Tuning a minibinder against holo-ACP synthase

The binder covers a mostly helical surface of holo-ACP synthase from Paenibacillus, where phenylalanines and other nonpolar side chains lie among charged ones, bordered by a strand and loops. The structures and binding effects described here are all computed, not measured.

The target sequence: MIGVGTDIVNFSHLRAITLVQEDPFIQKTYTPNEIAQAISRPEPFYYYVTRFAGKEAVFKSLAISGEGVSLKEIEILNDAEGRPNVILHGEIAKRVLQSSCAQVKISLSYDTDYAVAFAIAADGRSI

The starting design, a helical minibinder of 75 residues: DNVERLLRMSDEELRELVRRYAEKAGMSEREFRTAYNFLKFLVFKFRDNPDDVFMFRMFLYQFLGDDMADFLLRQ

Modelled complex:
């Protein structure tokens, strides 16, 4: 285990906003694959806010510099079983290659006004 | 520091700052309200978590876009 990160997001202030794929926030924060998964859901809002919390939790778990990186470089996609998986890109991927981190595990949840994310960066040992 | 200045602003100060940009940029009322609510959300999130303030700048760009973030950070 290399590190852990957690984030809690109170999204009650965001409920009055429609998060649409045209927004600069969406375009700069989420990959095309993430947007495709989001818009396939009845309520894309919860997909976006849980992944926002997830991207922050992942970033904190990596203990790397934030200079020159983007949250879009942290891709979180559901697999066939609906479980979130983390894929790192760009500058974040380069900095992680210079560490012993081999994989990141994540868990996401939400309730009425809060999204929570928990991330573990690991050195790739399998159990 | 301009990040610290933003984090200390009241909701009304934030609203007026965003409105000034929105008028300059020709934003619709919906675009204005979206930007204001995102800025308010970021300030609220990071004001209460000062150890994460270095991420405030990154999230400002992620939520509001390059032009608006640059405007806010120069005020």
């Amino acid at each position: 285990m290399i590190g852990v990160g957690t984030d809690i997001v109170n999204f009650s202030h965001l409920r009055a906003i429609t998060l649409v794929q045209e927004d600069p926030f969406i375009q700069k924060t989420y990959t095309p694959n993430e947007i495709a998964q989001a818009i396939s859901r009845p309520e894309p809002f919860y997909y976006y806010v849980t992944r926002f919390a997830g991207k922050e939790a992942v970033f904190k778990s990596l203990a790397i510099s934030g200079e020159g990186v983007s949250l879009k470089e942290i891709e979180i996609l559901n697999d066939a079983e609906g479980r979130p998986n983390v894929i790192l890109h760009g500058e974040i991927a380069k900095r992680v290659l210079q560490s012993s981190c081999a994989q990141v595990k994540i868990s996401l949840s939400y309730d009425t006004d809060y999204a929570v994310a928990f991330a573990i960066a690991a050195d790739g040992r399998s159990i | 520091d301009n990040v610290e200045r933003l984090l200390r602003m009241s909701d009304e100060e934030l609203r007026e700052l965003v409105r000034r940009y929105a008028e300059k940029a020709g934003m619709s009322e919906r675009e204005f309200r979206t930007a204001y609510n995102f800025l308010k959300f970021l300030v609220f999130k990071f004001r209460d978590n000062p150890d994460d303030v270095f991420m405030f700048r990154m999230f400002l760009y992620q939520f509001l876009g390059d032009d608006m973030a640059d405007f806010l950070l120069r005020q």

The binder meets this surface mainly with its third and fourth helices. Each mutant is built from, and compared with, the best design so far, called the reference. Mutations are always in the binder.

The first mutant combines Thr34Phe and Phe63Met. Thr34, in helix 3, touches target Ile17, while Phe63, in helix 4, rests on target Phe25 and Phe52. In predicted binding, the pair is neither a gain nor a loss, and the reference stays. Phe34 adds target Phe25, and Met63 trades target Phe52 for Thr29, so gains and losses in packing may cancel.

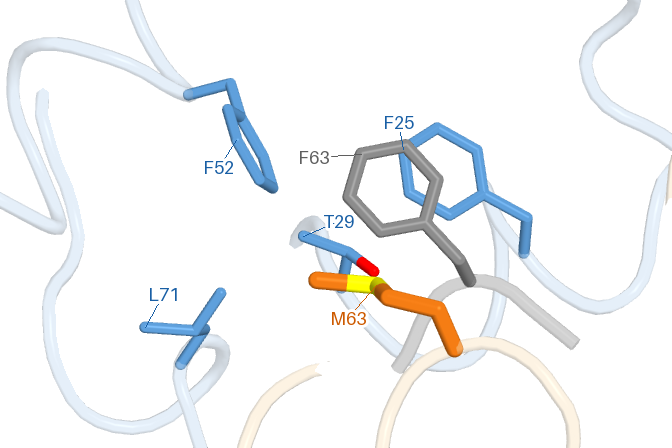
Phe63Met, with the old side chain gray, the new one orange, and target Phe25, Thr29, Phe52 and Leu71 blue. Throughout, dashed lines are the polar contacts of just the one model drawn; the description keeps to bonds found in a majority of the models.

Phe41Met and Phe59Leu replace a helix 3 ring lying against target Val9, Leu14 and Phe52 and a helix 4 ring against target Phe52, Glu56 and Leu71. The prediction is probably no real difference in affinity, and neither is kept. Met41 touches only target His13, and Leu59 only target Leu71. New contacts elsewhere, including binder Phe44 with target His13, may compensate.

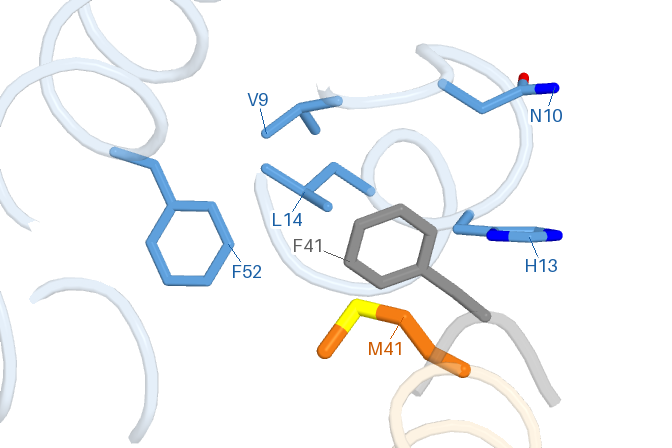
Phe41Met among target Val9, His13, Leu14 and Phe52.

Lys40Asp and Phe44Leu alter helix 3, where Lys40 has no steady partner and Phe44 grazes target Asn10 and His13. Grafting them onto the reference greatly improves its predicted grip, and this mutant becomes the reference. The binder shifts, with Asp40 and binder Asp11 both forming salt bridges to target Arg15, and Leu44 settling against target His13 and Arg15. Offering the arginine negative charge and a nonpolar neighbour plausibly explains the gain, though neither mutation can be credited alone.

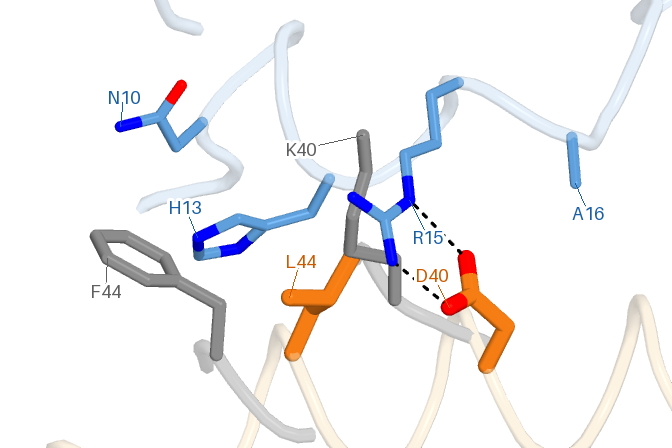
Phe44Leu and Lys40Asp beside target Asn10, His13, Arg15 and Ala16.

Phe38Arg and Leu44Ala change the same helix. Phe38 now lies against target Pro24, Phe25 and Lys28, and Leu44 against target His13 and Arg15. This pair is predicted to fall far short of the reference. No reliable bound arrangement emerges, but alanine probably gives up packing, and arginine may be repelled by target Lys28.

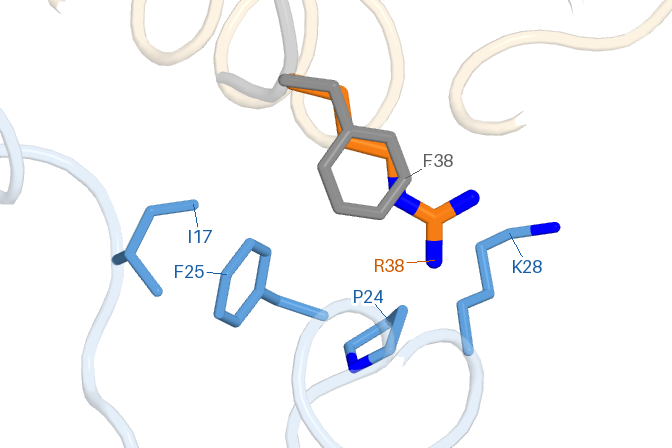
Phe38Arg laid onto the earlier design's pose, with target Ile17, Pro24, Phe25 and Lys28.

Asp52Gln comes with Met58Leu. Asp52, in a loop, pairs with target Lys60 while sitting near the like charge of target Asp7, and Met58, in helix 4, touches target Phe59, Gly66 and Val69. Predicted engagement of the target wanes sharply. The binder cannot be placed with confidence; losing the salt bridge, or fitting a branched leucine poorly, could be responsible.

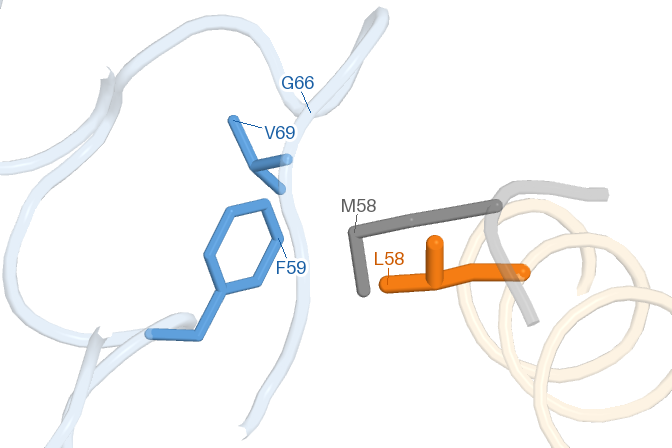
Met58Leu beside target Phe59, Gly66 and Val69.

Phe41Ala and Lys45Asp both lie in helix 3. Phe41 contacts target His13, Leu14, Ile17, Phe25 and Phe52, and Lys45 forms salt bridges with target Asp7 and Glu56. In predicted binding, this is a large step backward. The complex is uncertain, but stripping a well-packed ring and pointing an acid at other acids are both likely to be costly.

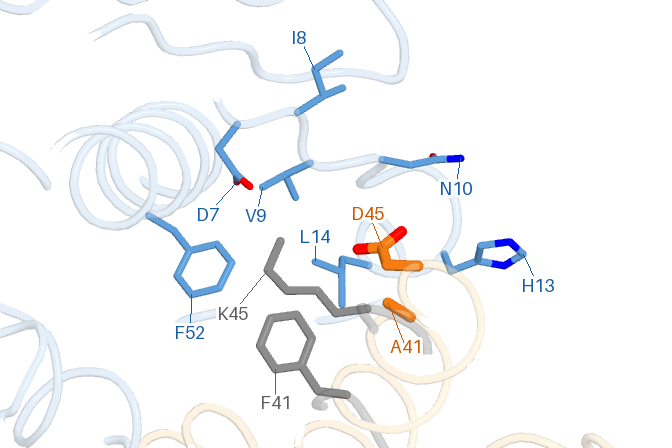
Lys45Asp and Phe41Ala near target Asp7, His13, Leu14 and Phe52.

Met55Lys and Phe59Leu change helix 4, where Met55 leans on target Phe59 and Lys60, and the binder's own Phe59 on target Phe52, Glu56 and Leu71. The prediction reads as a large loss in affinity, with no dependable pose. Since an earlier mutant tolerates Phe59Leu, suspicion falls on placing lysine beside target Lys60, although the background differs.

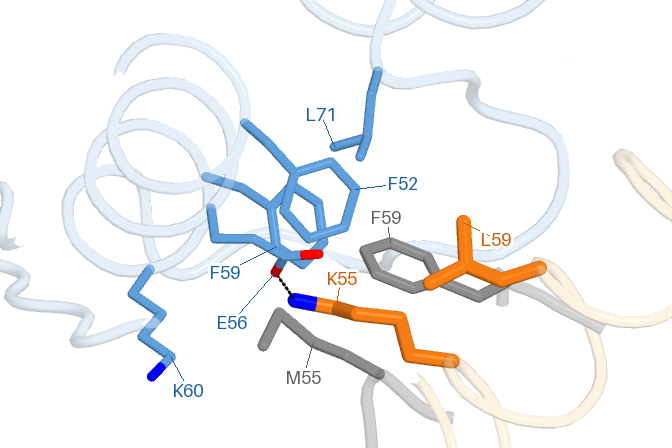
Met55Lys and Phe59Leu with target Phe52, Glu56, Phe59, Lys60 and Leu71.

Phe41Leu and Met58Leu put leucine in place of the ring near target Leu14 and Phe52 and the methionine on target Phe59, Gly66 and Val69. Together they greatly loosen the reference's predicted grip. The binder's position is unresolved, so it is only an inference that leucine lacks the reach needed at one or both sites.

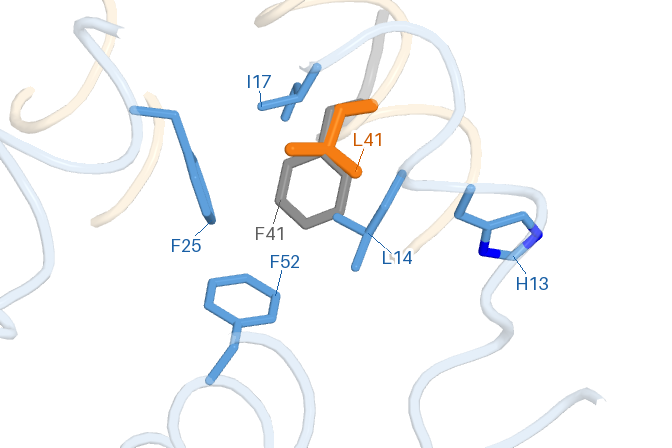
Phe41Leu among target His13, Leu14, Ile17, Phe25 and Phe52.

Met58Ser and Gln62Tyr replace that methionine and, a turn along, a glutamine that touches target Ser70 and hydrogen-bonds to the backbone of target Lys28 and Leu71. The mutant is predicted to underperform the reference by a wide margin. No convincing complex results. Serine probably covers too little nonpolar surface, and tyrosine is unlikely to reproduce the amide's hydrogen bonds.

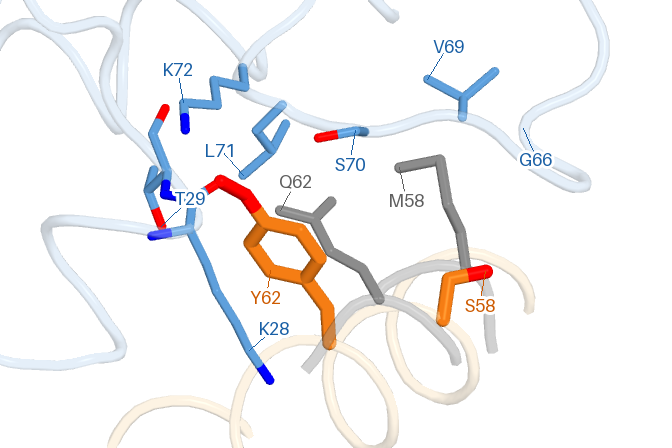
Gln62Tyr and Met58Ser near target Lys28, Gly66, Val69, Ser70 and Leu71.

Phe38Tyr and Met55Thr alter the ring on target Pro24, Phe25 and Lys28 and the methionine on target Phe59 and Lys60. Modelled engagement weakens. Tyr38 gains a hydrogen bond to the backbone of target Phe25 but leaves Pro24, and Thr55 touches only target Glu56. The new bond apparently does not repay the lost packing.

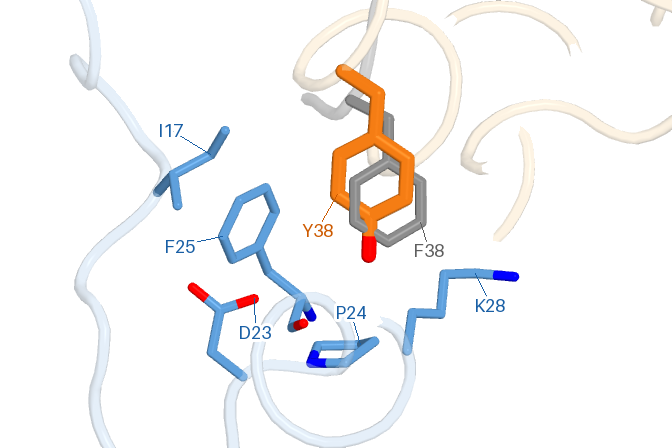
Phe38Tyr beside target Pro24, Phe25 and Lys28.

Phe38Gln and Leu44Phe replace that same ring and the leucine on target His13 and Arg15. In predicted binding, they are a long step back from the reference. Gln38 only brushes the target, Phe44 lies against target Asn10 and His13, and the salt bridges to target Arg15 disappear. Lost ring packing and disruption around the arginine may both contribute.

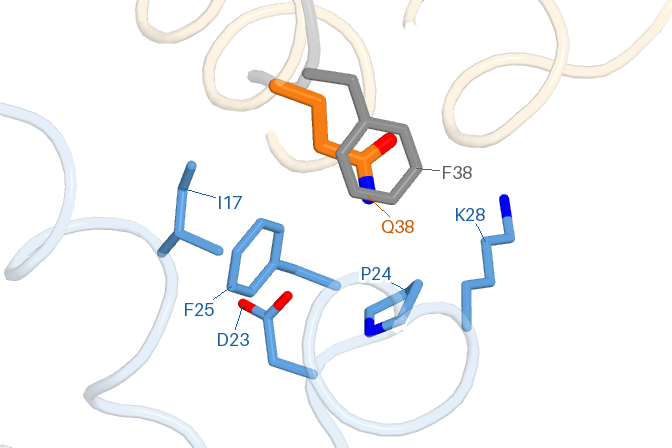
Phe38Gln beside target Ile17, Pro24, Phe25 and Lys28.

Asn49Arg and Met58Phe change a loop residue with no lasting target contact and the methionine on target Phe59, Gly66 and Val69. A gain in affinity is predicted, and this mutant becomes the reference. Arg49 forms a salt bridge with target Asp7 and a hydrogen bond to the backbone of target Ile8. Phe58 keeps the methionine's partners and adds target Leu71. The ring may fill this patch better than leucine or serine can, though the arginine could equally supply the gain.

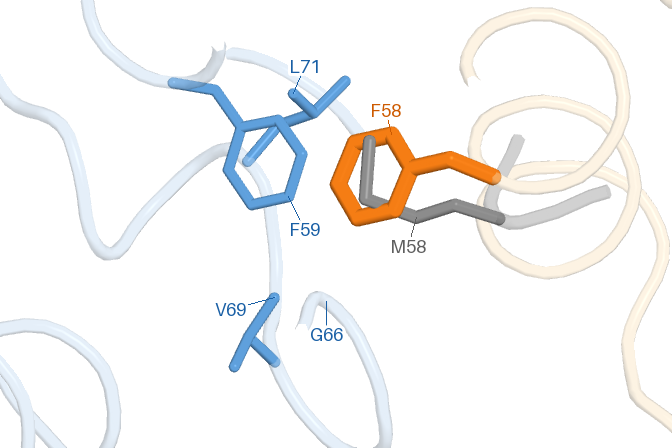
Met58Phe with target Phe59, Gly66, Val69 and Leu71.

Asp40Trp and Phe63Tyr replace the acid paired with target Arg15 and the ring against target Phe25, Lys28, Phe52 and Leu71. Grafting them onto the reference loosens its predicted grip. Tyr63 retains that packing and adds a hydrogen bond to target Thr29, but Trp40 finds no steady partner, and binder Asp11 also parts from target Arg15. The missing salt bridges are the likelier cause.

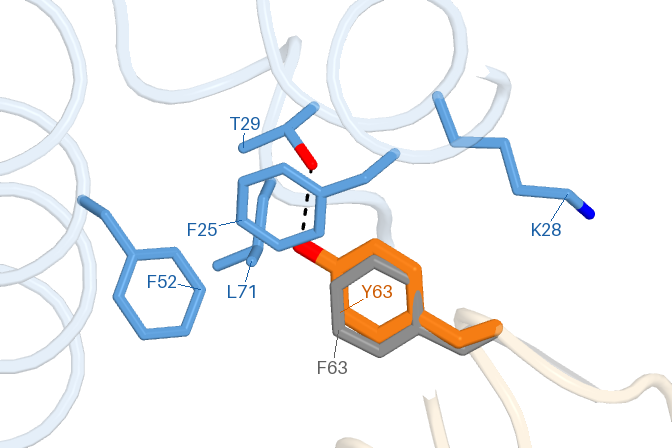
Phe63Tyr among target Phe25, Lys28, Thr29, Phe52 and Leu71.

Asp40His and Phe46Tyr change the same partner of target Arg15 and a helix 3 ring that skims target Glu56. This pair is predicted to underperform the reference. Tyr46 hydrogen-bonds to target Glu56, yet the salt bridges to target Arg15 vanish again, which strengthens the case for an acid at binder position 40.

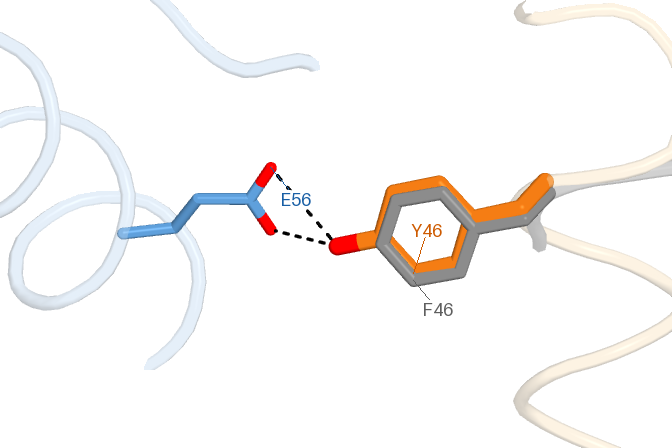
Phe46Tyr beside target Glu56.

Phe59Asp and Phe63Tyr alter neighbouring rings in helix 4, the first on target Phe52, Glu56 and Leu71, the second on target Phe25, Lys28, Phe52 and Leu71. Predicted engagement intensifies, and both pass into the reference. Tyr63 again keeps its packing and bonds to target Thr29, now with binder Asp40 intact, which may account for the benefit. Asp59 gives up its packing and sits near the like charge of target Glu56; the contacts do not explain why this is tolerated.

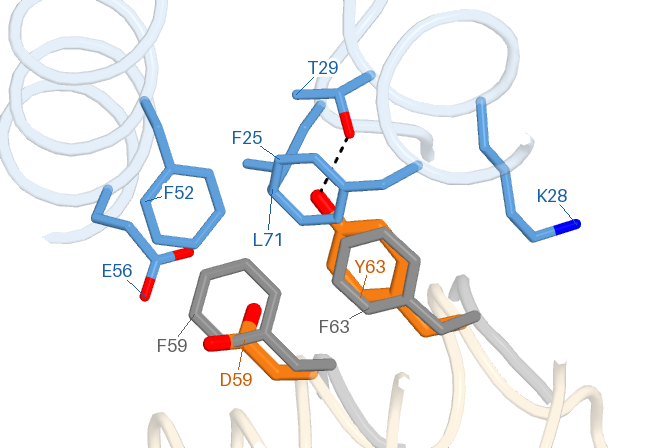
Phe63Tyr and Phe59Asp with target Phe25, Thr29, Phe52, Glu56 and Leu71.

Asp11Glu and Lys45Arg exchange the helix 2 acid paired with target Arg15 and the lysine paired with target Asp7 and Glu56. Predicted binding is neither better nor worse, and the reference stands. The salt bridges persist, and Arg45 adds a hydrogen bond to the backbone of target Ile8. Charge seems to matter more here than exact shape.

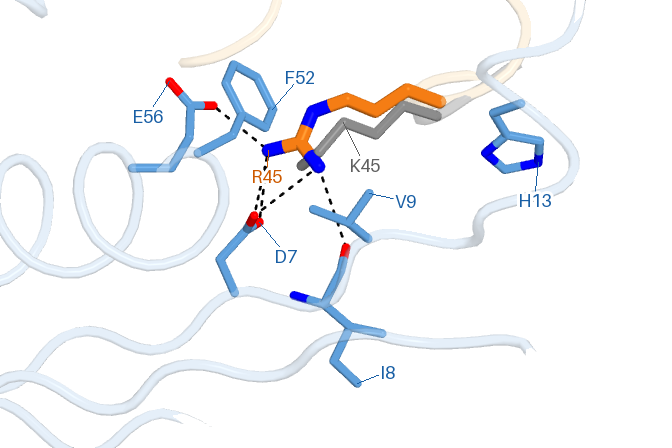
Lys45Arg near target Asp7, Ile8, Phe52 and Glu56.

Val3Ala and Thr34Ala shorten a helix 1 residue with no steady target contact and the threonine on target Pro24. The expected change in affinity is probably negligible, and neither is kept. Ala3 stays clear of the target and Ala34 hardly reaches target Pro24, suggesting that this contact contributes little.

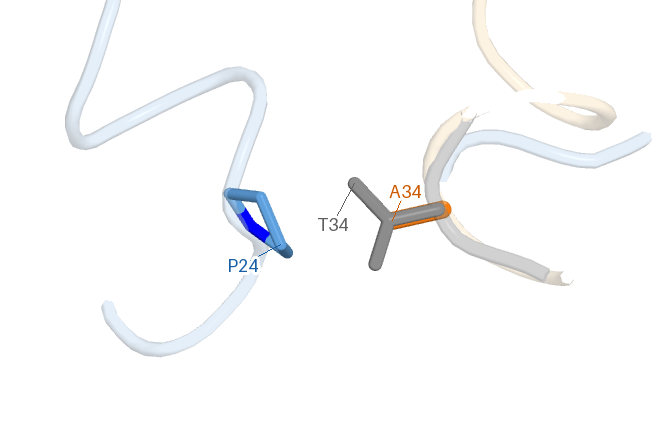
Thr34Ala beside target Pro24.

Lys45Glu and Arg49Tyr replace the lysine bridging target Asp7 and Glu56 and the arginine holding target Asp7 and the Ile8 backbone. They greatly loosen the reference's predicted grip. Glu45 turns to target Val9, Asn10 and His13, and Tyr49 makes no stable contact. Leaving the target's acids without these positive partners is the probable cost.

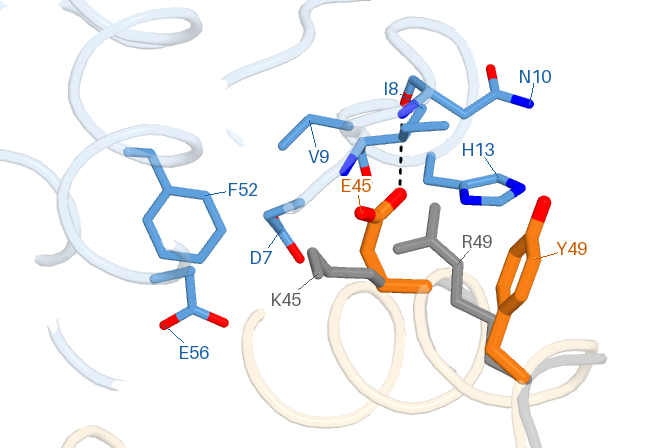
Lys45Glu and Arg49Tyr near target Asp7, Val9, Asn10, His13 and Glu56.

Met55Ala and Tyr63Arg replace the methionine on target Glu56, Phe59 and Lys60 and the tyrosine nestled among target Phe25, Lys28, Thr29, Phe52 and Leu71. The mutant is predicted to trail the reference badly. No trustworthy pose is found, but alanine probably sacrifices packing, while arginine would bring charge into a largely nonpolar site beside a lysine.

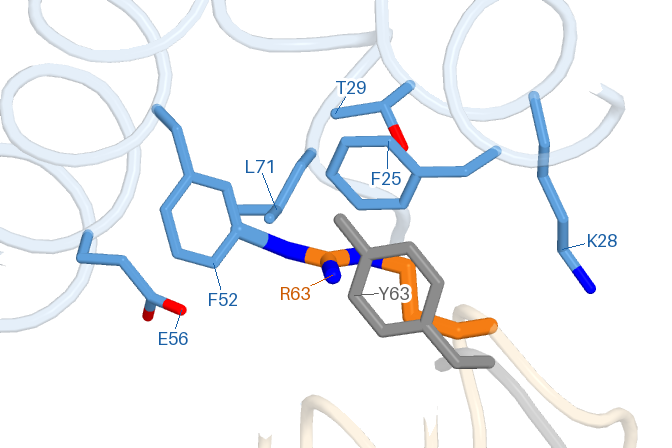
Tyr63Arg among target Phe25, Lys28, Thr29, Phe52 and Leu71.

The best design carries Lys40Asp, Phe44Leu, Asn49Arg, Met58Phe, Phe59Asp and Phe63Tyr. It is predicted to bind far better than the start, and its interface is modelled with confidence.

Its sequence: DNVERLLRMSDEELRELVRRYAEKAGMSEREFRTAYNFLDFLVLKFRDRPDDVFMFRFDLYQYLGDDMADFLLRQ

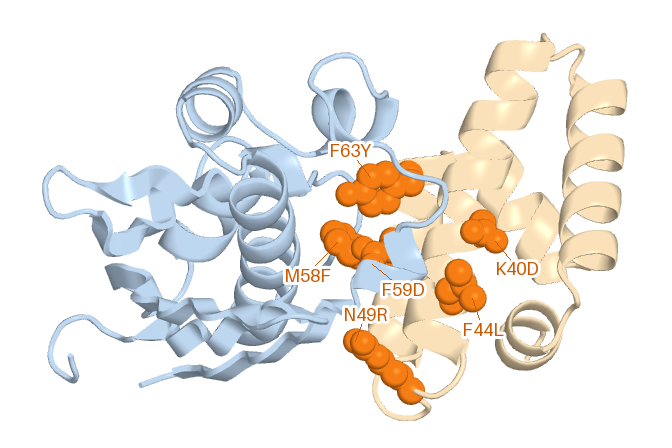
The whole final complex, with the target pale blue, the binder pale orange and the side chains that differ from the start as orange spheres.

Against this target, the predictions favor matched charges. Target Arg15 is best met by acids at binder positions 11 and 40, with leucine at 44 alongside. Target Asp7 and Glu56 call for lysine or arginine at binder position 45, supported by arginine at 49. Binder Asp52, paired with target Lys60, also appears worth keeping.

For packing, the predictions favor a binder with phenylalanine at 38, 41 and 58, methionine at 55 and tyrosine at 63, whose hydroxyl reaches target Thr29, while glutamine at 62 bonds to the target backbone. Binder position 34 is permissive, and 59 need not be aromatic. Because the mutations come in pairs, these individual preferences remain inferences. The changes to avoid in the binder are removing the acid at 40, reversing the charge at 45, and putting small or charged side chains at the main packing positions.